# Nanobody variants against the thiamine biosynthesis protein ThiS

Target, ThiS from Pseudomonadota: MKTSIVLFGALREADASGAVELDVPAGSTMAELRELLVAHLAAQAPQVSAGLVRRCAFATDEEILHNHRKVPAGVALAVLPPVSGG

Starting nanobody (VHH): EVQLVESGGGVVQPGGSLRLSCAASGFTFSKYDMHWVRQAPGKGPEWVSSILVKIGIRLYADSVKGRFTISRDNSKNTLYLQMNSLRPEDTALYYCARTPAGAGFPGPGGRGFDYSSQGTLVTVSS

Predicted structure:
Amino acid sequence: MKTSIVLFGALREADASGAVELDVPAGSTMAELRELLVAHLAAQAPQVSAGLVRRCAFATDEEILHNHRKVPAGVALAVLPPVSGG
Amino acid sequence: EVQLVESGGGVVQPGGSLRLSCAASGFTFSKYDMHWVRQAPGKGPEWVSSILVKIGIRLYADSVKGRFTISRDNSKNTLYLQMNSLRPEDTALYYCARTPAGAGFPGPGGRGFDYSSQGTLVTVSS
């Protein structure tokens, strides 16, 4: 299934459109999506570290999706890096 | 001068409700993501809820999900937290904080804000 991921914070440099689209197997967990995103960005935006992506939260407009949750169909996701304080 | 001033704290019995308000001034409120953070006595900060400008995201810590509702009224420059079904473990100093829109997620330890209010005490006890 096609999954759209809106990029927040430092991840915005990974794609000028501000989002990425991934083909995610039906029934995938959020942990699996995270690793698909890591692989996608390694090819497209190697300046974005895998470690950063692995520290991010994923969310819908209603909730944080923890690693064990299934990737929801038909909704855009946000990938939210940790906020760096000044 | 940037200001965030909260109100609505107090003492309430378990199962009760409170509504917190956070009045903003000195900046363009609609361009900031807003957050509620709490700190129980003797504990570190705990992120409670966020309302993000981009795509209307509203997020809650697992401990409050289903009981608390975050909202904002940009015409009044005010952030709200409706707290229902309150429990003794919700007792804490509650403060609001801001981050530039789209900056990211403050994490469960509630850090990284560029401005935070002083806080209003909520006590839940019988």

The site on ThiS combines nonpolar strand residues (Val6, Ala57, Ala59, Ala78, Leu80) with the helix residue Arg12 and several loops: Phe8 and Gly9, the largely acidic stretch from Thr60 to His66, and the tail from Pro81 onward. In the starting design, binder residues between Trp47 and Lys65 meet the nonpolar patch and the acidic loop, while the binder's CDR3 loop forms backbone hydrogen bonds with target Gly9, Pro81 and Val83.

Numbering is sequential along each chain and follows no antibody scheme. All structures and outcomes here are computed predictions, with no experimental test behind them.

## Trial 1: Ile55Met

Binder Ile55 only grazes target Asp61. With methionine here, the design ranks far better and becomes the running best. Met55 lies against target Val6, Phe8, Ala76 and Ala78, so its longer, flexible side chain probably reaches a nonpolar patch that isoleucine misses.

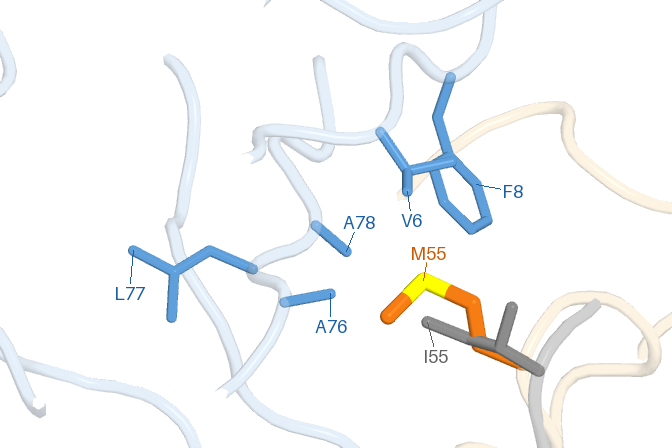
Ile55Met, with the old side chain in gray, the new one in orange, and target Val6, Phe8, Ala76, Leu77 and Ala78 in blue. Each close-up shows one of several predicted models, with close polar atoms joined by dashes; the description keeps to bonds found in a majority of the models.

## Trial 2: Ile57Leu

In the running best, binder Ile57 rests against target Asp61. Leucine ranks worse, so isoleucine stays. Leu57 keeps that contact, and binder Asp62 gains a hydrogen bond to target His66, which leaves the decline unexplained.

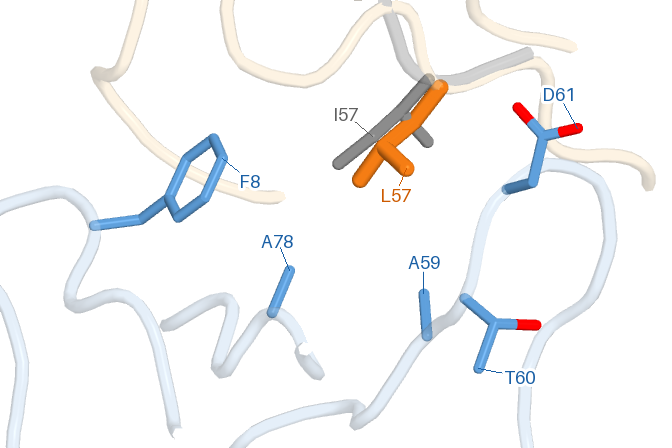
Ile57Leu with target Phe8, Ala59, Thr60, Asp61 and Ala78.

## Trial 3: Gly112Trp

Binder Gly112 lightly brushes Val83, Ser84 and Gly85 in the target's tail. Tryptophan is predicted to destabilize the complex greatly and is dropped. Its ring does contact target Val83 and Ser84, but the binder loop may need glycine's small size or backbone freedom more than this extra contact.

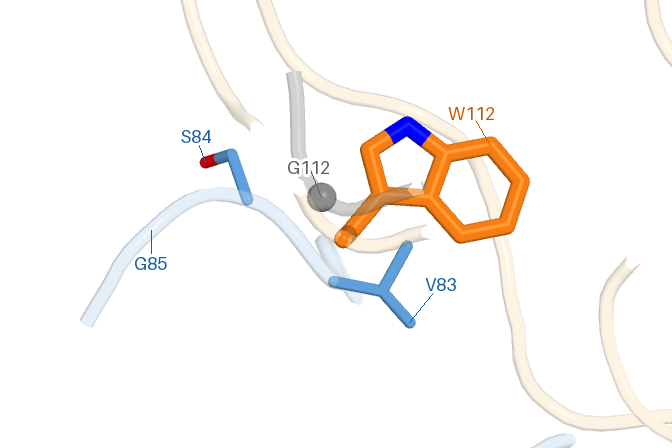
Gly112Trp with target Val83, Ser84 and Gly85.

## Trial 4: Gly112Asp

The same glycine beside the target's tail becomes aspartate. The variant ranks worse than the running best, and Gly112 stays. Asp112 sits against target Ser84 and Gly85. Since two very different side chains both lose ground, glycine itself probably matters.

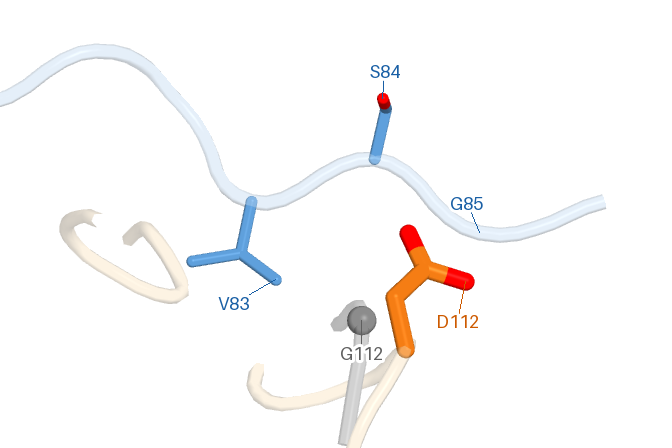
Gly112Asp with target Val83, Ser84 and Gly85.

## Trial 5: Gly102Val

Binder Gly102 shares a backbone hydrogen bond with target Gly9. Valine ranks far worse and is not kept. The bond survives and Val102 meets target Phe8 and Arg12, but binder Trp47, Met55 and Leu59 lose their respective contacts with target Ile64, Phe8 and Ala59. Making room for valine seems to shift the wider interface.

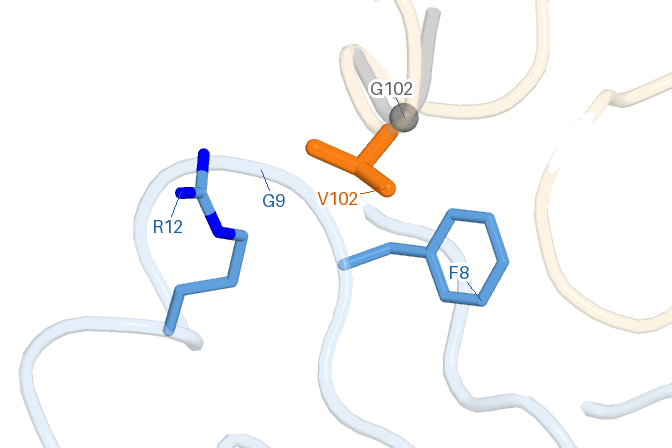
Gly102Val with target Phe8, Gly9 and Arg12.

## Trial 6: Ala103Phe

Binder Ala103 has only glancing contact with target Gly9, Pro81 and Val83. A large destabilization is predicted for phenylalanine, so alanine remains. The ring merely skims those residues and target Arg12, while binder Met55 loses target Phe8. The added bulk apparently finds no pocket.

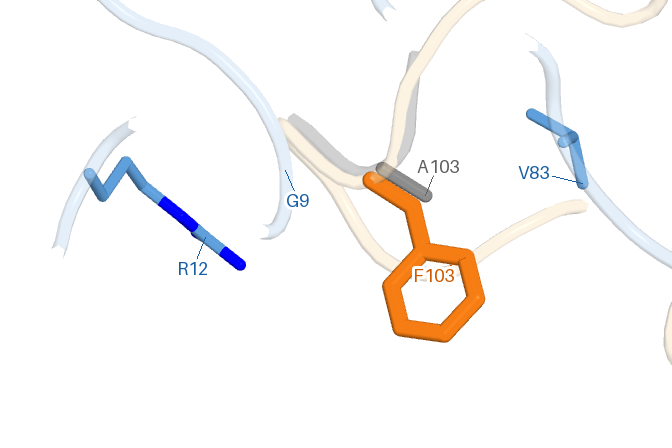
Ala103Phe with target Gly9, Arg12 and Val83.

## Trial 7: Pro106Phe

Binder Pro106 just reaches target Val83. The phenylalanine variant ranks far worse and is set aside. Contact with Val83 stays marginal, and binder Met55 again parts from target Phe8. Proline restricts the backbone and may hold the neighboring binder residue 105 in its hydrogen-bonding position.

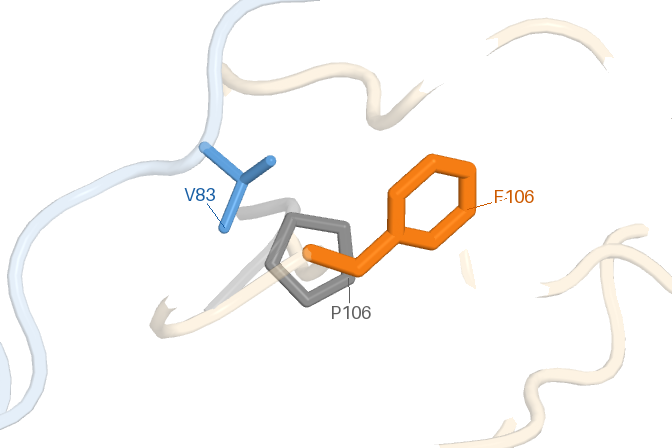
Pro106Phe with target Val83.

## Trial 8: Gly104Phe

Binder Gly104 makes faint contact with target Leu80, Pro81 and Val83. Phenylalanine is predicted to destabilize the complex strongly, and the running best stands. Phe104 leans on target Val83, but binder Leu52 loses target Leu80 and binder Met55 loses target Phe8. The ring may wedge the nonpolar surfaces apart.

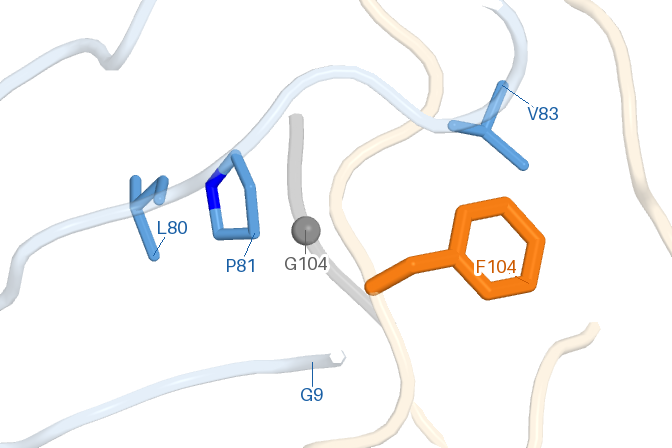
Gly104Phe with target Gly9, Leu80, Pro81 and Val83.

## Trial 9: Ala103Asp + Gly112Asp

Aspartates replace binder Ala103, which skims target Gly9, Pro81 and Val83, and binder Gly112, which skims the tail. The pair ranks far worse and is dropped. Asp103 forms a salt bridge with target Arg12 and Asp112 contacts target Ser84. However, binder Phe105 loses its backbone hydrogen bond to target Pro81, and binder Met55 loses target Phe8. Gly112Asp alone costs less, suggesting that Asp103 adds to the penalty despite its salt bridge.

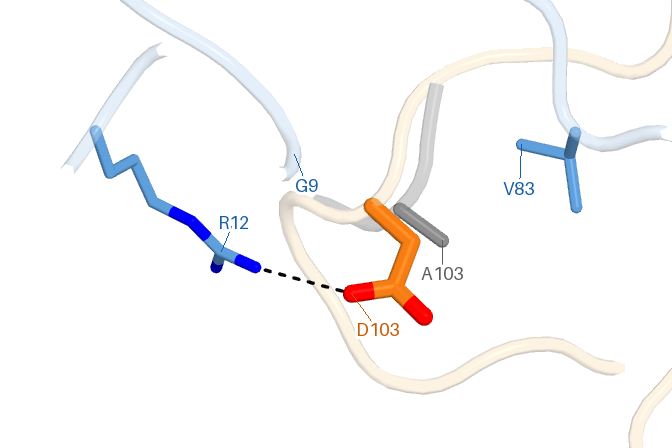
Ala103Asp with target Gly9, Arg12 and Val83.

## Trial 10: Ala101Asp

Binder Ala101 lies just within reach of target Arg12. Aspartate ranks far worse, so alanine is retained. Asp101 makes a salt bridge with Arg12 and binder Leu52 gains target Phe8, but the backbone bond between binder Gly102 and target Gly9 disappears. The charge pair may pull the loop out of alignment.

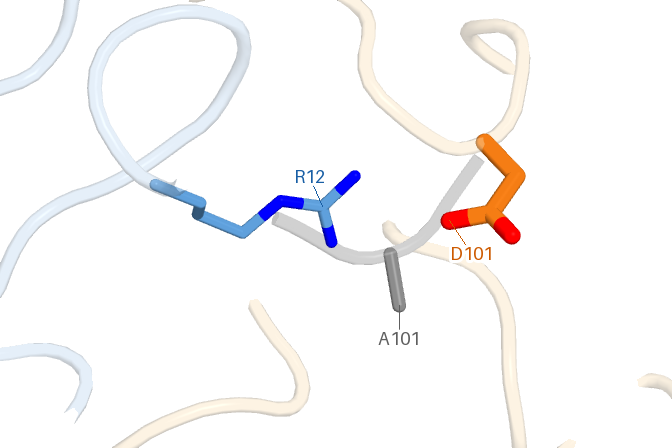
Ala101Asp with target Arg12, the old binder overlaid on the new pose.

## Trial 11: Gly102Leu

Leucine replaces binder Gly102, the backbone partner of target Gly9. The mutation is predicted to destabilize the complex and is not carried forward. Like valine, leucine keeps the hydrogen bond and meets target Phe8 and Arg12. Phe8 now contacts binder Leu52 and loses binder Met55, again suggesting that a side chain at 102 disturbs the nearby fit.

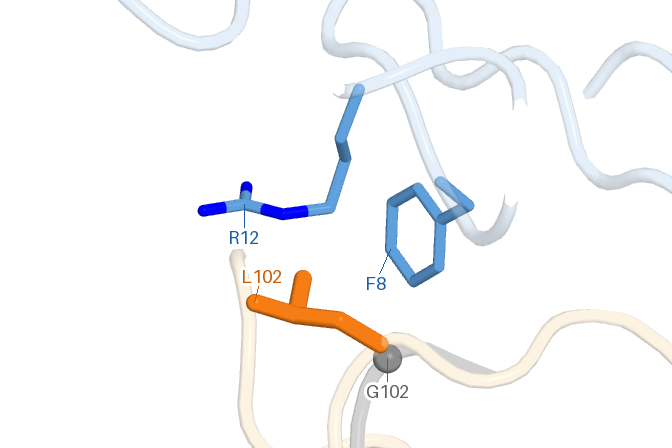
Gly102Leu with target Phe8 and Arg12.

## Trial 12: Gly56Asn

Binder Gly56 has marginal contact with target Asp61. Asparagine ranks better and joins Met55 in the running best. Asn56 also does no more than brush Asp61, so the contacts do not explain the gain. An effect on the binder's own loop shape is possible.

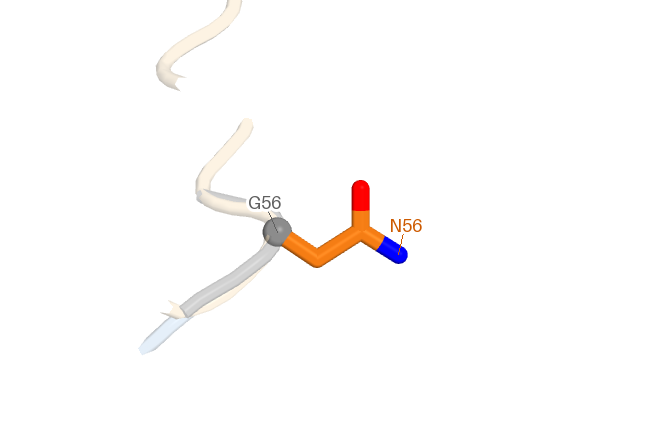
Gly56Asn, with no target residue close enough to be drawn.

## Trial 13: Gly104Trp

Binder Gly104 now grazes target Phe8, Leu80, Pro81 and Val83. With tryptophan the design ranks far worse, and glycine stays. Trp104 only skirts target Pro82 and Val83, while binder Trp47, Leu59 and Phe105 lose target Ile64, Ala59 and Ala57, respectively. As with phenylalanine, a large ring here seems to displace other parts of the binder.

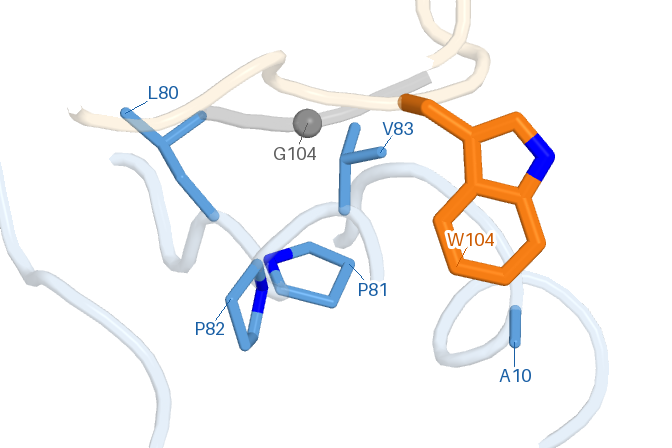
Gly104Trp with target Ala10, Leu80, Pro81, Pro82 and Val83.

## Trial 14: Leu52Phe + Asn56His

Binder Leu52 rests on target Leu80, and binder Asn56 brushes target Asp61. Mutating both leaves the ranking about level, and the running best is unchanged. Phe52 touches target Phe8 and Leu80 only lightly, His56 remains peripheral, and binder Ile57 gains target Phe8. Small gains and losses may cancel.

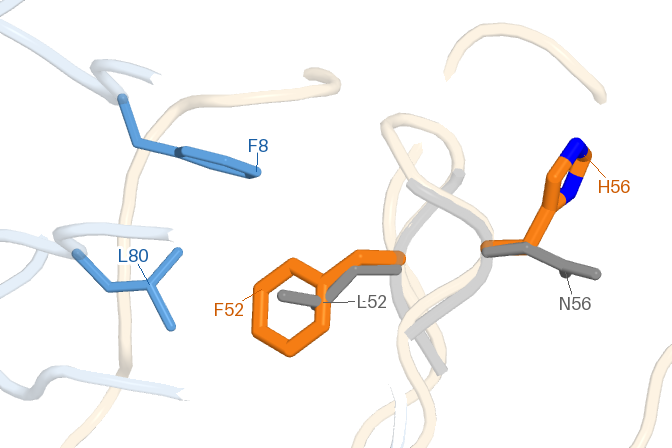
Leu52Phe + Asn56His with target Phe8 and Leu80.

## Trial 15: Lys31Ser + Phe105Leu

Binder Lys31 has no consistent contact with the target. Binder Phe105 sits against target Ala57, Ile64 and Leu80 and forms backbone hydrogen bonds with Pro81 and Val83. Together, the mutations are predicted to stabilize the complex, and both enter the running best.

Leu105 keeps all of those interactions except the one with Ala57, Ser31 likewise lacks a steady partner, and binder Ile57 gains target Phe8. The smaller leucine may settle more easily against the target, but neither mutation is tried alone, so neither can take the credit.

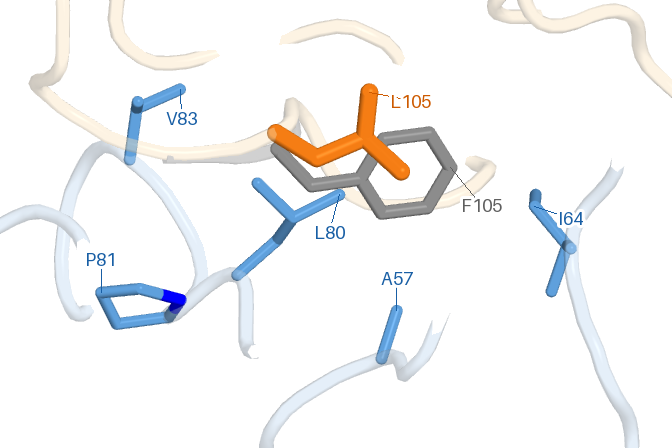
Phe105Leu with target Ala57, Ile64, Leu80, Pro81 and Val83.

## Trial 16: Ala103Glu

Binder Ala103 still skims target Gly9, Pro81 and Val83. Glutamate ranks about the same and is not adopted. It adds only faint contacts with target Phe8 and Arg12, and binder Met55 loses Phe8. That loss alone therefore seems insufficient to explain the earlier declines. Glutamate's flexible chain may be easier to accommodate than phenylalanine or aspartate, although the surrounding design also differs.

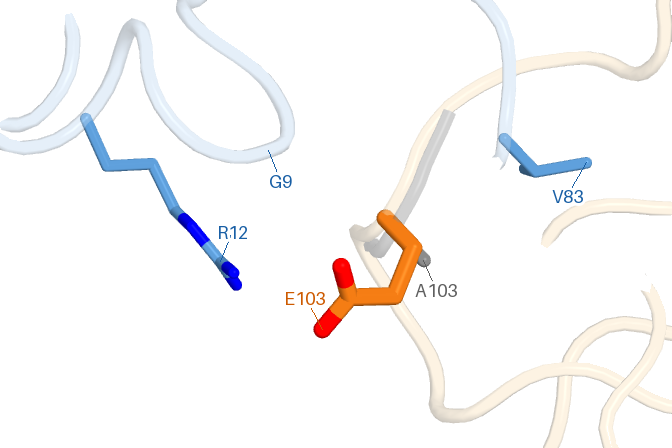
Ala103Glu with target Gly9, Arg12 and Val83.

## Trial 17: Ile57His + Gly102Ser

Binder Ile57 contacts target Phe8 and Asp61, while binder Gly102 bonds to the backbone of target Gly9. The double mutant ranks far worse and is discarded. His57 hydrogen-bonds to the backbone of target Thr60 and touches Asp61 and Ala78. Ser102 keeps the Gly9 bond and meets Phe8, and binder Arg58 gains a salt bridge with target Glu62.

Binder Met55, however, loses target Phe8, Ala76 and Ala78. The new polar contacts probably fail to repay that loss, and either mutation or both could be responsible.

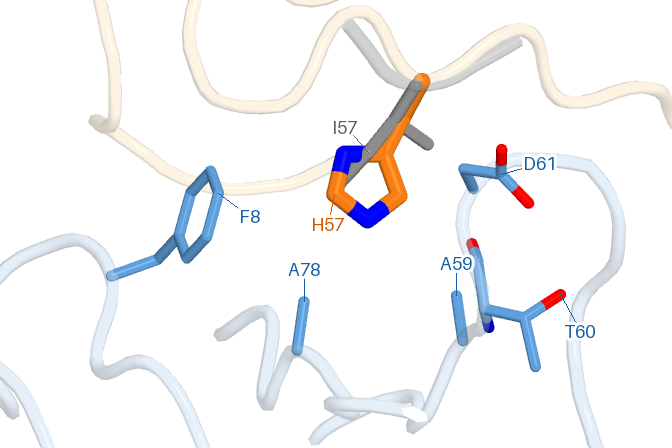
Ile57His with target Phe8, Ala59, Thr60, Asp61 and Ala78.

## Trial 18: Met55Gly + Gly112Tyr

Binder Met55 covers target Val6, Phe8, Ala76 and Ala78, and binder Gly112 grazes target Val83 and Ser84. This combination ranks far worse and is not kept. The binder cannot be placed reliably, so its contacts are unknown. Losing the methionine and enlarging residue 112 plausibly both contribute, given the earlier trials at these positions.

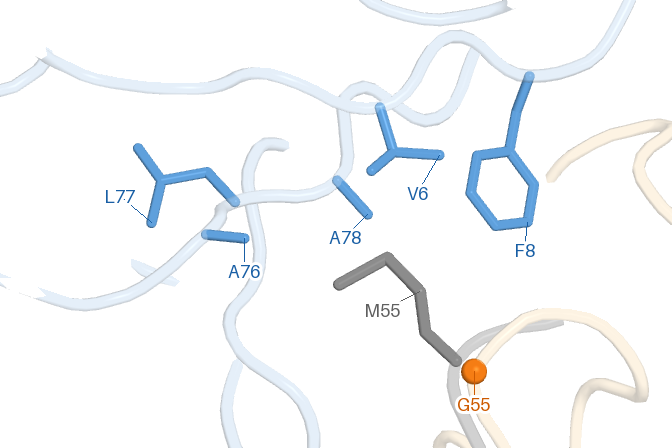
Met55Gly with target Val6, Phe8, Ala76, Leu77 and Ala78.

## Lys31Ser + Ile55Met + Gly56Asn + Phe105Leu

The best design overall comes from trial 15. It ranks far better than the start, and its interface is predicted with confidence.

Final sequence: EVQLVESGGGVVQPGGSLRLSCAASGFTFSSYDMHWVRQAPGKGPEWVSSILVKMNIRLYADSVKGRFTISRDNSKNTLYLQMNSLRPEDTALYYCARTPAGAGLPGPGGRGFDYSSQGTLVTVSS

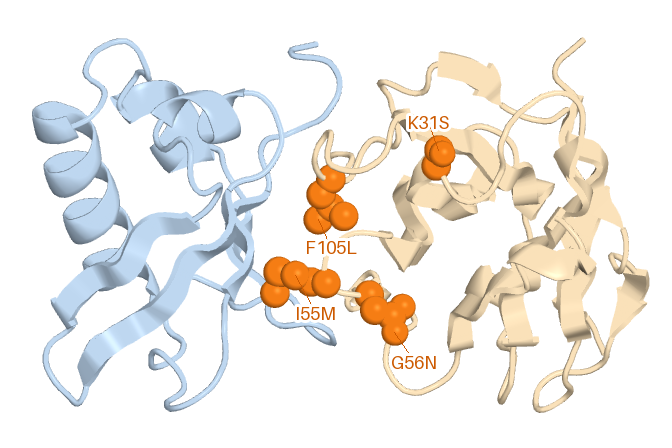
The whole final complex, with the target in pale blue, the binder in pale orange and the side chains that differ from the start as orange spheres.

## What ThiS wants from a binder

The predictions favor a long, flexible nonpolar side chain at binder position 55, where methionine covers target Val6, Phe8, Ala76 and Ala78, flanked by binder Lys54 and Ile57. Nonpolar binder residues Trp47, Leu52, Leu59 and Leu105 between them cover target Ile64 and Leu80, and binder Thr99 and Pro106 meet target Val83. Asparagine is favored over glycine at 56, while Leu105 is supported only in combination with Ser31.

Backbone hydrogen bonds join binder Arg58 to target Asp61, binder Gly102 to target Gly9, and binder Leu105 to target Pro81 and Val83. Polar binder side chains complete the modelled interface: Lys54 bonds to the backbone of target Leu7, Asp62 bonds to target His66, and Lys65 pairs with target Glu63.

In the binder's CDR3, the predictions favor keeping glycine at 102, 104 and 112, alanine at 101 and proline at 106. Position 103 suits alanine and tolerates glutamate. They disfavor leucine at 57, new aromatic rings at 103, 104, 106 or 112, and salt bridges to target Arg12 that come at the expense of a backbone hydrogen bond.